The target is the inhibitor of KinA sporulation pathway (predicted exonuclease) from Thioalbus denitrificans.

Target sequence: MNMRTEPPAIATPLLVVDLEATCWDPNDRSRPAPRPGWRYAGEIIEIGAMRVDPRDWRILQRFQTFVRPSYHPQLSDYCRRLTHIRQEDVDSAPTFPQALAAFVQAFAIAPDQPPAWGSWGAYDLLQLEDECRKHGLPFPLAGARHTNLKDRAARQLGTPRRGIAATLRHLGLKFEGVPHRALEDVRNIVRVLEAADLQTPPPTGP

Starting binder sequence: VEVLSVKVDKDGDLIIRYRDEDGEEKTVKVPKSKRPQPHRILGVLTEVKDKKVTKVIIIFEGSSLEIDLT

The two are predicted to dock like this:
Amino acid sequence: MNMRTEPPAIATPLLVVDLEATCWDPNDRSRPAPRPGWRYAGEIIEIGAMRVDPRDWRILQRFQTFVRPSYHPQLSDYCRRLTHIRQEDVDSAPTFPQALAAFVQAFAIAPDQPPAWGSWGAYDLLQLEDECRKHGLPFPLAGARHTNLKDRAARQLGTPRRGIAATLRHLGLKFEGVPHRALEDVRNIVRVLEAADLQTPPPTGP
Amino acid sequence: VEVLSVKVDKDGDLIIRYRDEDGEEKTVKVPKSKRPQPHRILGVLTEVKDKKVTKVIIIFEGSSLEIDLT
Repeated sequence: MNMRTEPPAIATPLLVVDLEATCWDPNDRSRPAPRPGWRYAGEIIEIGAMRVDPRDWRILQRFQTFVRPSYHPQLSDYCRRLTHIRQEDVDSAPTFPQALAAFVQAFAIAPDQPPAWGSWGAYDLLQLEDECRKHGLPFPLAGARHTNLKDRAARQLGTPRRGIAATLRHLGLKFEGVPHRALEDVRNIVRVLEAADLQTPPPTGP
Repeated sequence: VEVLSVKVDKDGDLIIRYRDEDGEEKTVKVPKSKRPQPHRILGVLTEVKDKKVTKVIIIFEGSSLEIDLT
């Protein structure tokens, strides 16, 4: 009888996270494969996050850092074109352990009370877990509620799952800023959350 | 209000460039003698109230620096 559940309400400030990672042209035969035990060959090179109030989606805090990749420190031409991240941005950046510690400090993340968070799809969760494993670090958001905001938006709008820009276009909006930069992507995700009125249940039927 | 960049220059000074509510670019300079000793910036946090950036917190290893922009 009670087999169906509504998605849980987002009742506390939400961390909206976006990552950029090293990547290679999918047609490049020399692109690296994931090493044994890795899910992804790519390494995080930018972390962007905003803490937002789910009552009106207003932005409370913003965080950004670049991250220096350890295993493939030289960015591919493909990666630089896609993300607009320059080699000097990552060369001077903290390592992933340092960047993760700064992220934890910025949002006062306690291990026994990690904040609710979300991302556009599951990739950012899986990549963060993978990166923590690569570096032998505990995942600071382990046990936290994670919301796949792509799925939530698609359900709210009655549409297929789409990228951020396509979802904005469906809402009559344009992507603002430079795509594929972490904070720019987060800001546009938040614009979707507000415009889609994500916490108001969609009308039942027609 | 928009933070445009946060970096340590070649003299060791911390330079924060931002655009205020009127669209004017502003610069805050923190001399090397008055900023945390490590040079590497580990992250930049901003606080926003009423759609205005009110504070910038620059995170260094073992310390942070808070700049009030109001």

All structures and binding effects here are model predictions, and experiments might show otherwise.

## Variant 1

V44L+L45D+T46W changes three neighbors on the binder's fourth strand. Val44 and Thr46 form backbone hydrogen bonds with target Gln64 and Arg62, while Leu45 rests against target Gln61, Phe63, Ala106 and Phe107.

The variant should bind far less tightly than the starting binder, which remains the working design. The model cannot place it reliably. Burying a charged aspartate in a largely hydrophobic patch is a likely cost, though the other mutations may contribute.

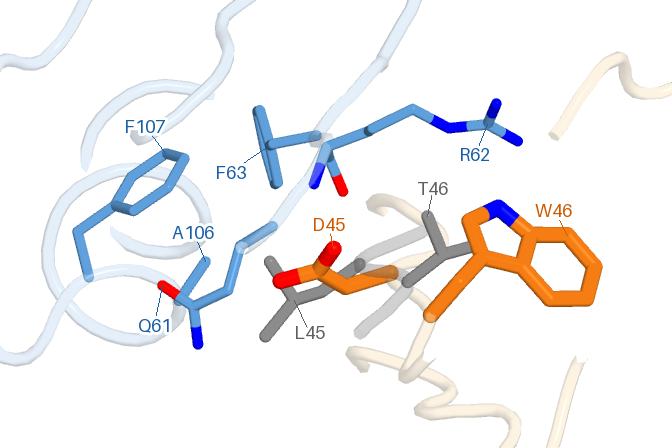
L45D and T46W overlaid on the earlier pose near target Arg62, Phe63 and Phe107, with old side chains gray, new ones orange and target residues blue. Here and below, any dashes link polar atoms that lie close in one sampled model; the text goes by what most predictions agree on, which may be fewer bonds.

## Variant 2

L45T+T46V+E47K+S63D again replaces Leu45 and Thr46, along with binder Glu47, which grazes target Leu60 and Gln61, and binder Ser63, which grazes target Gln105.

Its predicted binding falls far short of the working design's, and no dependable pose emerges. Threonine, smaller and more polar than leucine, may cover target Phe63 and Phe107 poorly, but the four effects cannot be separated.

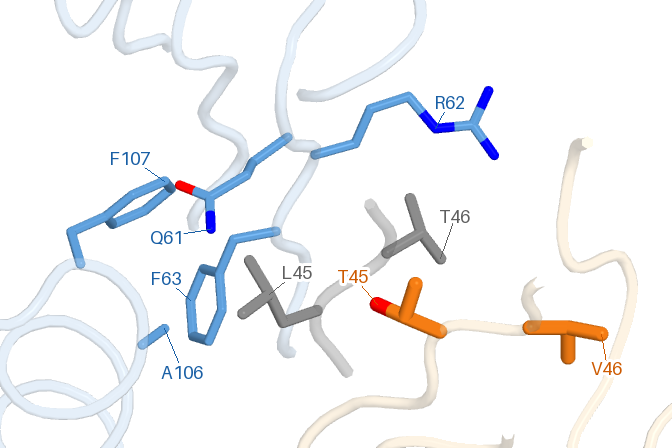
L45T and T46V overlaid on the earlier pose near target Arg62, Phe63 and Phe107.

## Variant 3

In R40H+V44I+I59M+E61D, the loop residue Arg40 starts out lying against target Ala93 and Pro94 and hydrogen-bonding to the backbone of target Ser92 and Ala93. Val44 pairs with target Gln64, binder Ile59 touches the target's helical Ala102 and Ala106, and binder Glu61 brushes target Gln98.

Per the model, these mutations probably lower affinity. Ile44 keeps the backbone pairing, and Met59 additionally reaches target Phe63 and Gln105. However, His40 retains only the Ser92 bond, Asp61 makes no lasting contact, and Leu45 loses target Phe107. The losses seem to outweigh the gains.

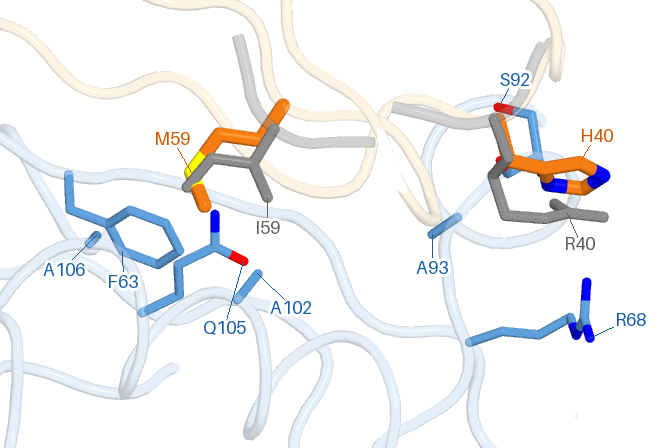
I59M and R40H with target Phe63, Ser92, Ala93, Ala102 and Ala106.

## Variant 4

L45A alone trims the side chain that meets target Gln61, Phe63, Ala106 and Phe107.

The variant is predicted to bind far less strongly than the working design, with no trustworthy placement. A methyl group presumably cannot fill the space between the target's strand and helix, which marks Leu45 as an anchor.

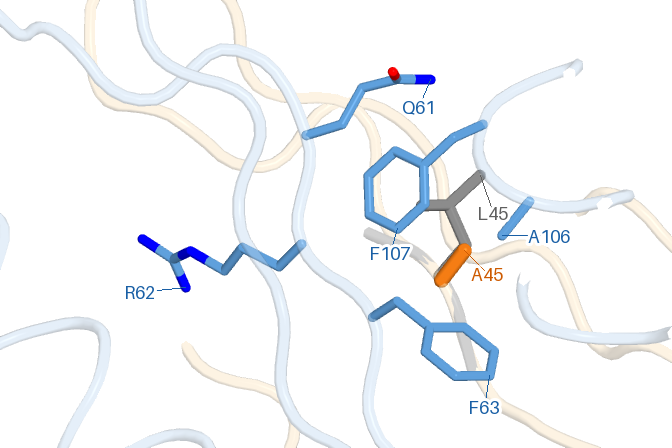
L45A beside target Gln61, Phe63, Ala106 and Phe107.

## Variant 5

E24K reverses a charge on the binder's third strand, where Glu24 has no persistent contact with the target.

The variant should bind about as well as the working design. Lys24 also stays clear of the target, so its charge seems to matter little. The mutation is not kept.

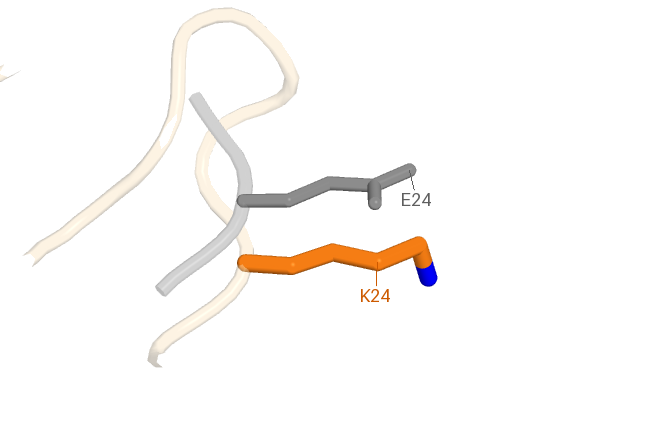
E24K, with no target residue near enough to draw.

## Variant 6

T46V swaps a hydroxyl for a methyl group in the residue whose backbone pairs with target Arg62.

In the prediction, its binding badly underperforms the working design's, and its pose is uncertain. Valine has nearly the same shape and can make the same backbone bonds, so the known contacts do not explain this. The site may prefer a polar side chain.

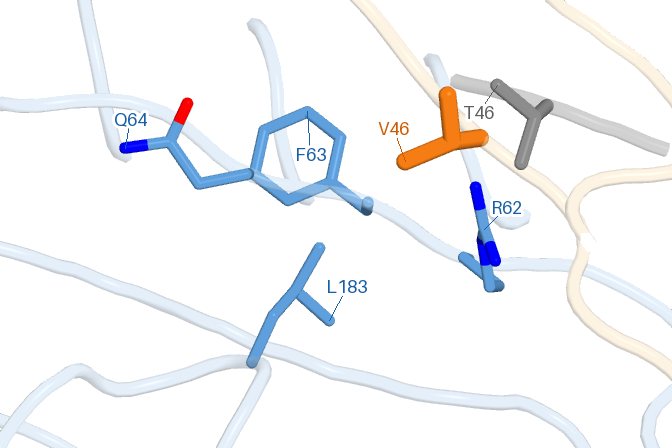
T46V overlaid on the earlier pose near target Arg62, Phe63 and Gln64.

## Variant 7

R40A+L45R+V48M replaces Arg40 at the target's Ser92–Pro94 stretch, the Leu45 anchor, and Val48, which lies against target Ile59 and Leu60 and pairs with the Leu60 backbone.

Per the model, the combination probably cuts affinity sharply, and no clear binding mode remains. Arginine brings a charge to the hydrophobic site of Leu45, while alanine removes the reach of Arg40. The share due to V48M is unknown.

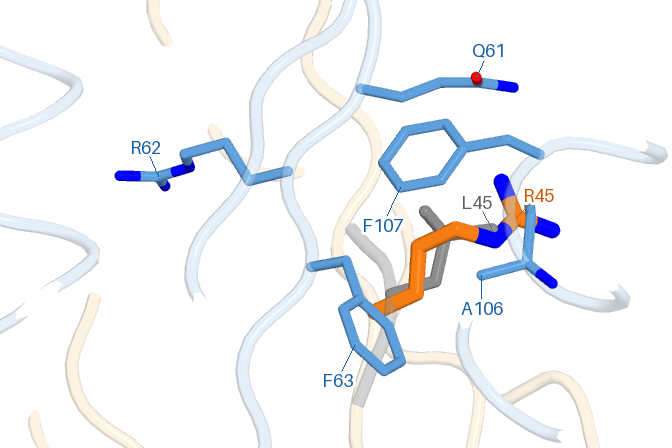
L45R beside target Gln61, Phe63, Ala106 and Phe107.

## Variant 8

I41V+L42I+E47I centers on Leu42, which bonds through its backbone to target Thr65 and nestles against target Pro94 and Gln98. Ile41 only skims target Pro94, and Glu47 skims target Leu60 and Gln61.

Modelled binding is far weaker than the working design's, and the variant cannot be positioned with confidence. Isoleucine branches closer to the backbone than leucine and may fit poorly at 42, although either other mutation could be responsible.

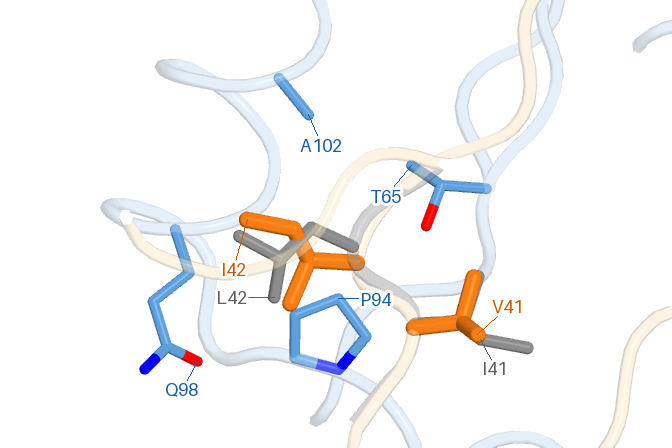
L42I and I41V near target Thr65, Pro94 and Gln98.

## Variant 9

I41Y+V44Y+I59Q puts tyrosines in place of Ile41, near target Pro94, and Val44, paired with target Gln64. Glutamine replaces binder Ile59, which contacts target Ala102 and Ala106.

The variant should bind less tightly than the working design. Tyr41 brushes target Gln64 and Pro94, Tyr44 adds side-chain contact with Gln64, and Gln59 trades its packing for a hydrogen bond to the target Ala102 backbone. Binder Lys7 gains a salt bridge with target Asp89 but nears the like-charged target Arg86. Meanwhile, Arg40, Leu42 and Leu45 lose target Ser92, Gln98 and Phe107, respectively. The new contacts apparently fail to compensate.

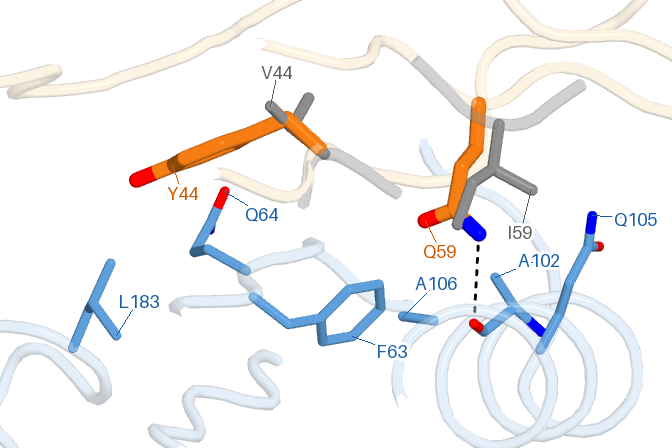
I59Q and V44Y with target Gln64, Ala102 and Ala106.

## Variant 10

R40A, now alone, removes the long side chain that reaches target Ser92, Ala93 and Pro94.

Its computed binding lags far behind the working design's. Ala40 makes no lasting contact, which suggests that the hydrogen bonds and packing of Arg40 form a second anchor.

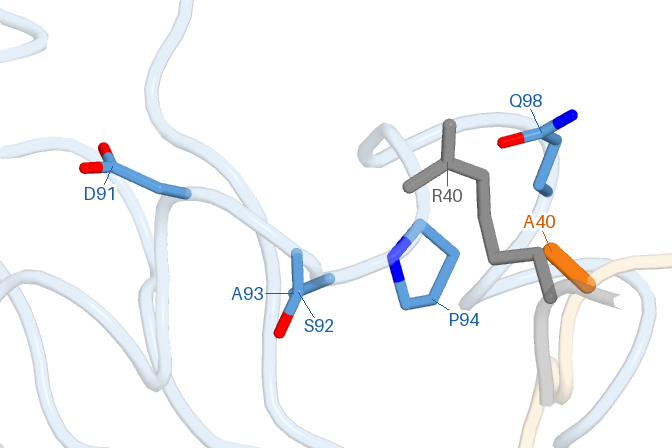
R40A near target Ser92, Ala93 and Pro94.

## Variant 11

L42G+T46V+S63T strips the side chain that meets target Pro94 and Gln98. It also alters Thr46, paired with target Arg62, and binder Ser63, at the edge of target Gln105.

Per the model, affinity probably drops steeply, with no reliable pose. Glycine could cost packing and loosen the strand, but T46V is damaging enough alone to account for the result.

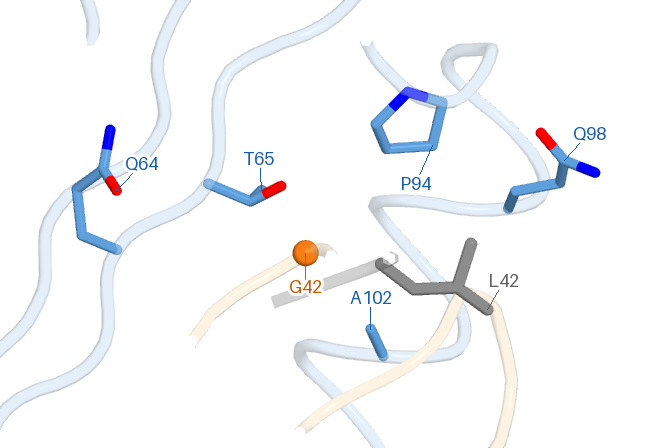
L42G overlaid on the earlier pose near target Thr65, Pro94 and Gln98.

## Variant 12

V44A+L45H+E47K changes Val44 opposite target Gln64, Leu45 against target Phe63 and Phe107, and Glu47 beside target Gln61.

The variant is expected to bind far less strongly than the working design, and its placement is unresolved. Histidine's polar ring is probably a poor substitute for leucine, although its effect is not isolated.

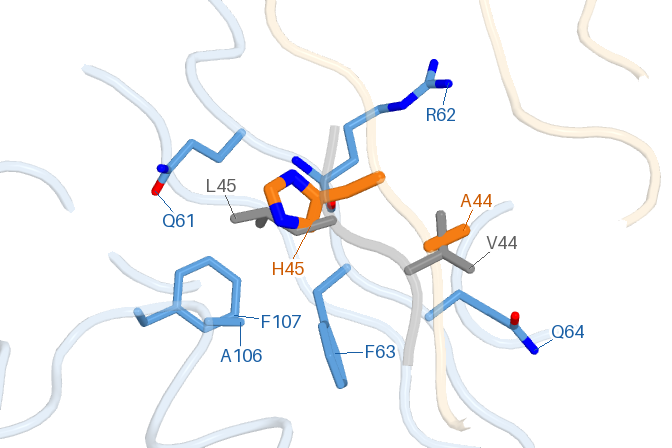
L45H and V44A overlaid on the earlier pose near target Phe63, Gln64 and Phe107.

## Variant 13

V28I adds one carbon to a third-strand residue that has no steady contact with the target.

The variant should bind more tightly than the working design, and it takes over that role. Ile28 does not engage the target either, so contacts offer no explanation. It may improve packing within the binder.

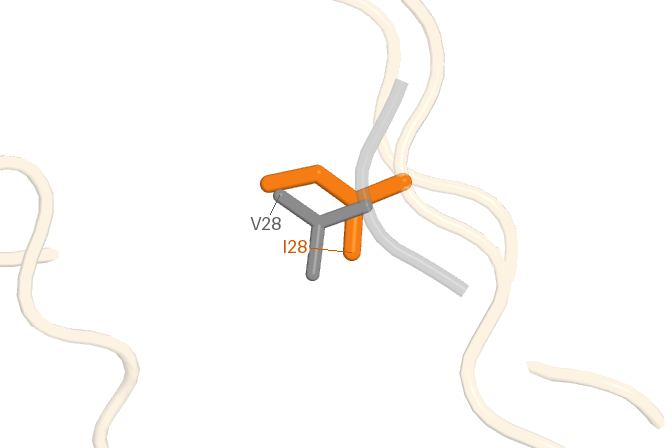
V28I, with no target residue within drawing range.

## Variant 14

V8I+T46Q+K51D changes Thr46, paired with target Arg62, and two binder residues without lasting target contacts, Val8 and Lys51.

Its predicted binding outperforms the working design's, so all three mutations are carried forward. Gln46 preserves the backbone pairing, Ile8 and Asp51 make no steady contact, and Leu45 regains the contact with target Phe63 seen at the start. Glutamine keeps position 46 polar, and aspartate may suit the positive Arg62, but no single mutation can be credited.

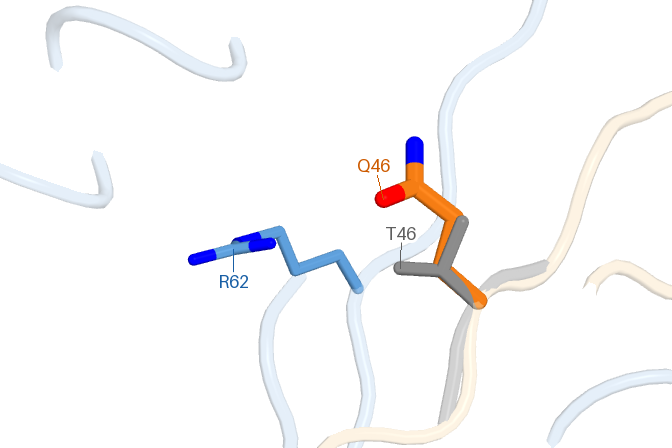
T46Q beside target Arg62.

## Variant 15

I8V+R40P+Q46T restores the original residues at position 8, off the interface, and position 46, opposite target Arg62. It also replaces Arg40, which now bonds to target Ser92, rests against target Ala93 and Pro94, and sits near the like-charged target Arg68.

Per the model, these mutations probably lower affinity greatly. Thr46 keeps its backbone pairing and Val8 stays off the target, but Pro40 loses the anchor's contacts. Proline is short and cannot donate a hydrogen bond, making it the likeliest cause.

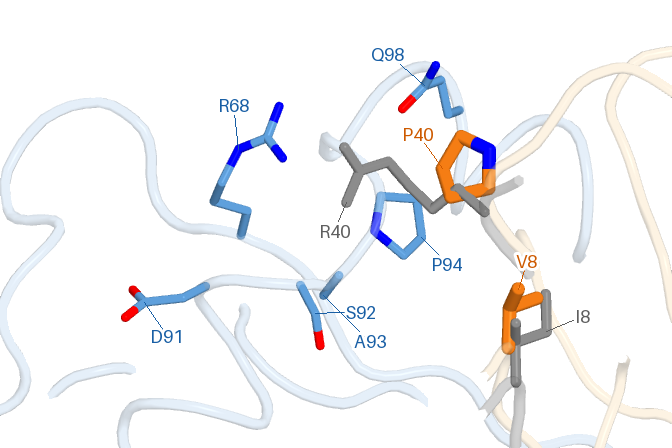
R40P and I8V, with target Arg68, Ser92, Ala93 and Pro94.

## Variant 16

R40K puts another long, positive side chain in place of the arginine contacting target Ser92, Ala93 and Pro94.

The variant is predicted to bind about as strongly as the working design and is not adopted. Lys40 keeps the packing, bonds to the Ala93 backbone instead of Ser92, and remains near target Arg68. Binder Glu47 gains packing and a hydrogen bond with target Gln61. Lysine evidently supplies the reach and donor group needed here.

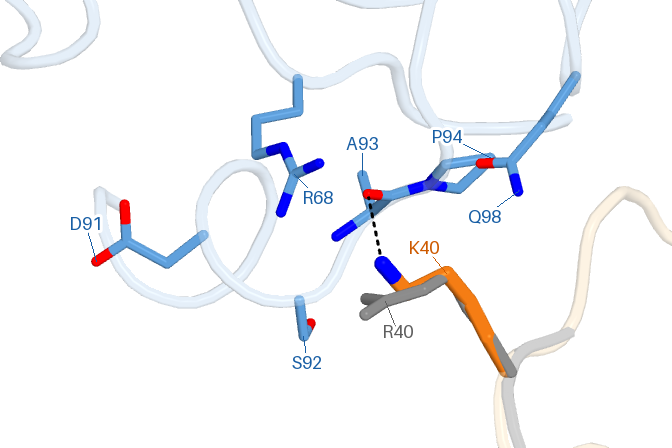
R40K near target Arg68, Ser92, Ala93 and Pro94.

## Variant 17

R40K+V53A+I59F+I67V combines that lysine swap with changes to binder Val53, which grazes target Arg62, binder Ile59, against target Ala102 and Ala106, and binder Ile67, off the interface.

The variant should bind more tightly than the working design and replaces it. Phe59 covers both alanines and target Gln105. Lys40 and Glu47 behave as in the previous variant, Ala53 still grazes Arg62, Val67 stays clear, and Gln46 gains another hydrogen bond to Arg62. Since R40K alone changes little, broader coverage of the helix by Phe59 is a plausible reason, though it is not tested separately.

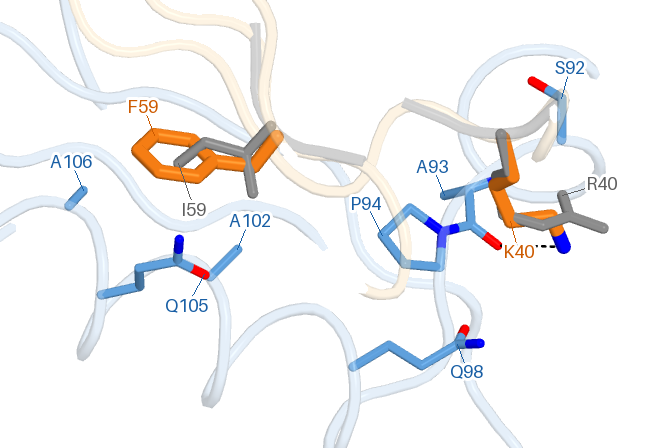
R40K and I59F with target Ala93, Pro94, Ala102, Gln105 and Ala106.

## Variant 18

L42E+L45I+Q46V replaces Leu42 at target Pro94 and Gln98, Leu45 at target Phe63 and Phe107, and Gln46, which now both hydrogen-bonds to and lies along target Arg62.

Its modelled binding falls far below the working design's, with no convincing pose. Glutamate puts a charge at a packing site, isoleucine reshapes the anchor, and valine removes the polar group at 46. Each could contribute.

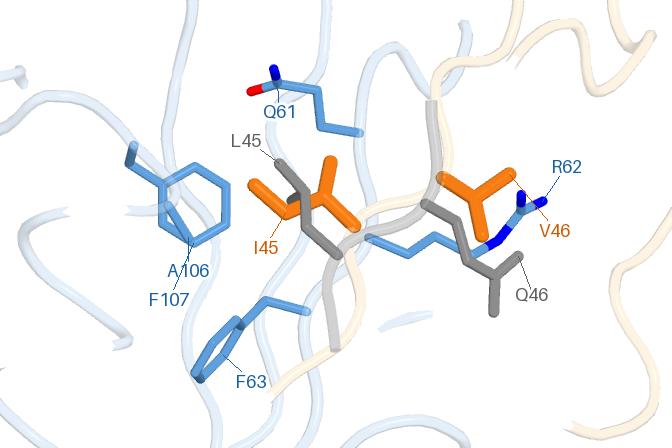
L45I and Q46V near target Arg62, Phe63 and Phe107.

## What the target wants

The best design is variant 17, which carries V8I+V28I+R40K+T46Q+K51D+V53A+I59F+I67V. It has a confidently modelled interface and is predicted to bind far better than the starting binder.

Final sequence: VEVLSVKIDKDGDLIIRYRDEDGEEKTIKVPKSKRPQPHKILGVLQEVKDDKATKVIIFFEGSSLEVDLT

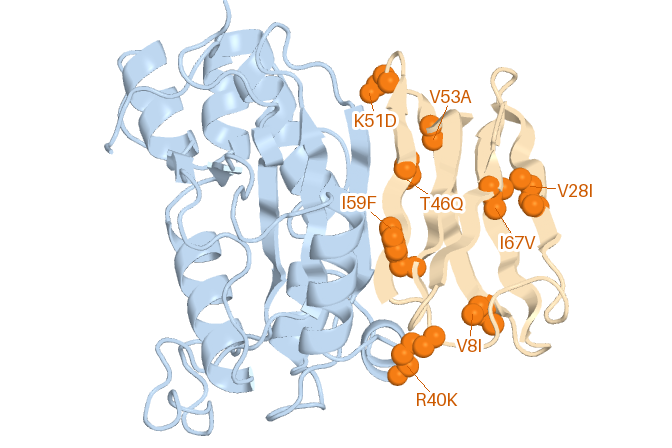
The final complex, with the target pale blue, the binder pale orange and side chains that differ from the start as orange spheres.

The predictions favor a binder strand running alongside the target's, with backbone bonds from positions 42, 44, 46 and 48 to target Thr65, Gln64, Arg62 and Leu60. Leucine is preferred at 45, against target Phe63, Ala106 and Phe107, and a long hydrogen-bond donor, arginine or lysine, at 40, by target Ala93 and Pro94. Position 46 does best with a polar residue, glutamine or threonine.

With less direct evidence, the predictions also favor keeping Leu42 and Val48 for packing and placing a large hydrophobic residue such as phenylalanine at 59, over the target helix. In the final model, binder Glu47 hydrogen-bonds to target Gln61 and binder Asp51 forms a salt bridge with target Arg62. The clearest things to avoid are shortening the side chain at 40, replacing Leu45, putting valine at 46, and adding peripheral contacts at the expense of the anchors.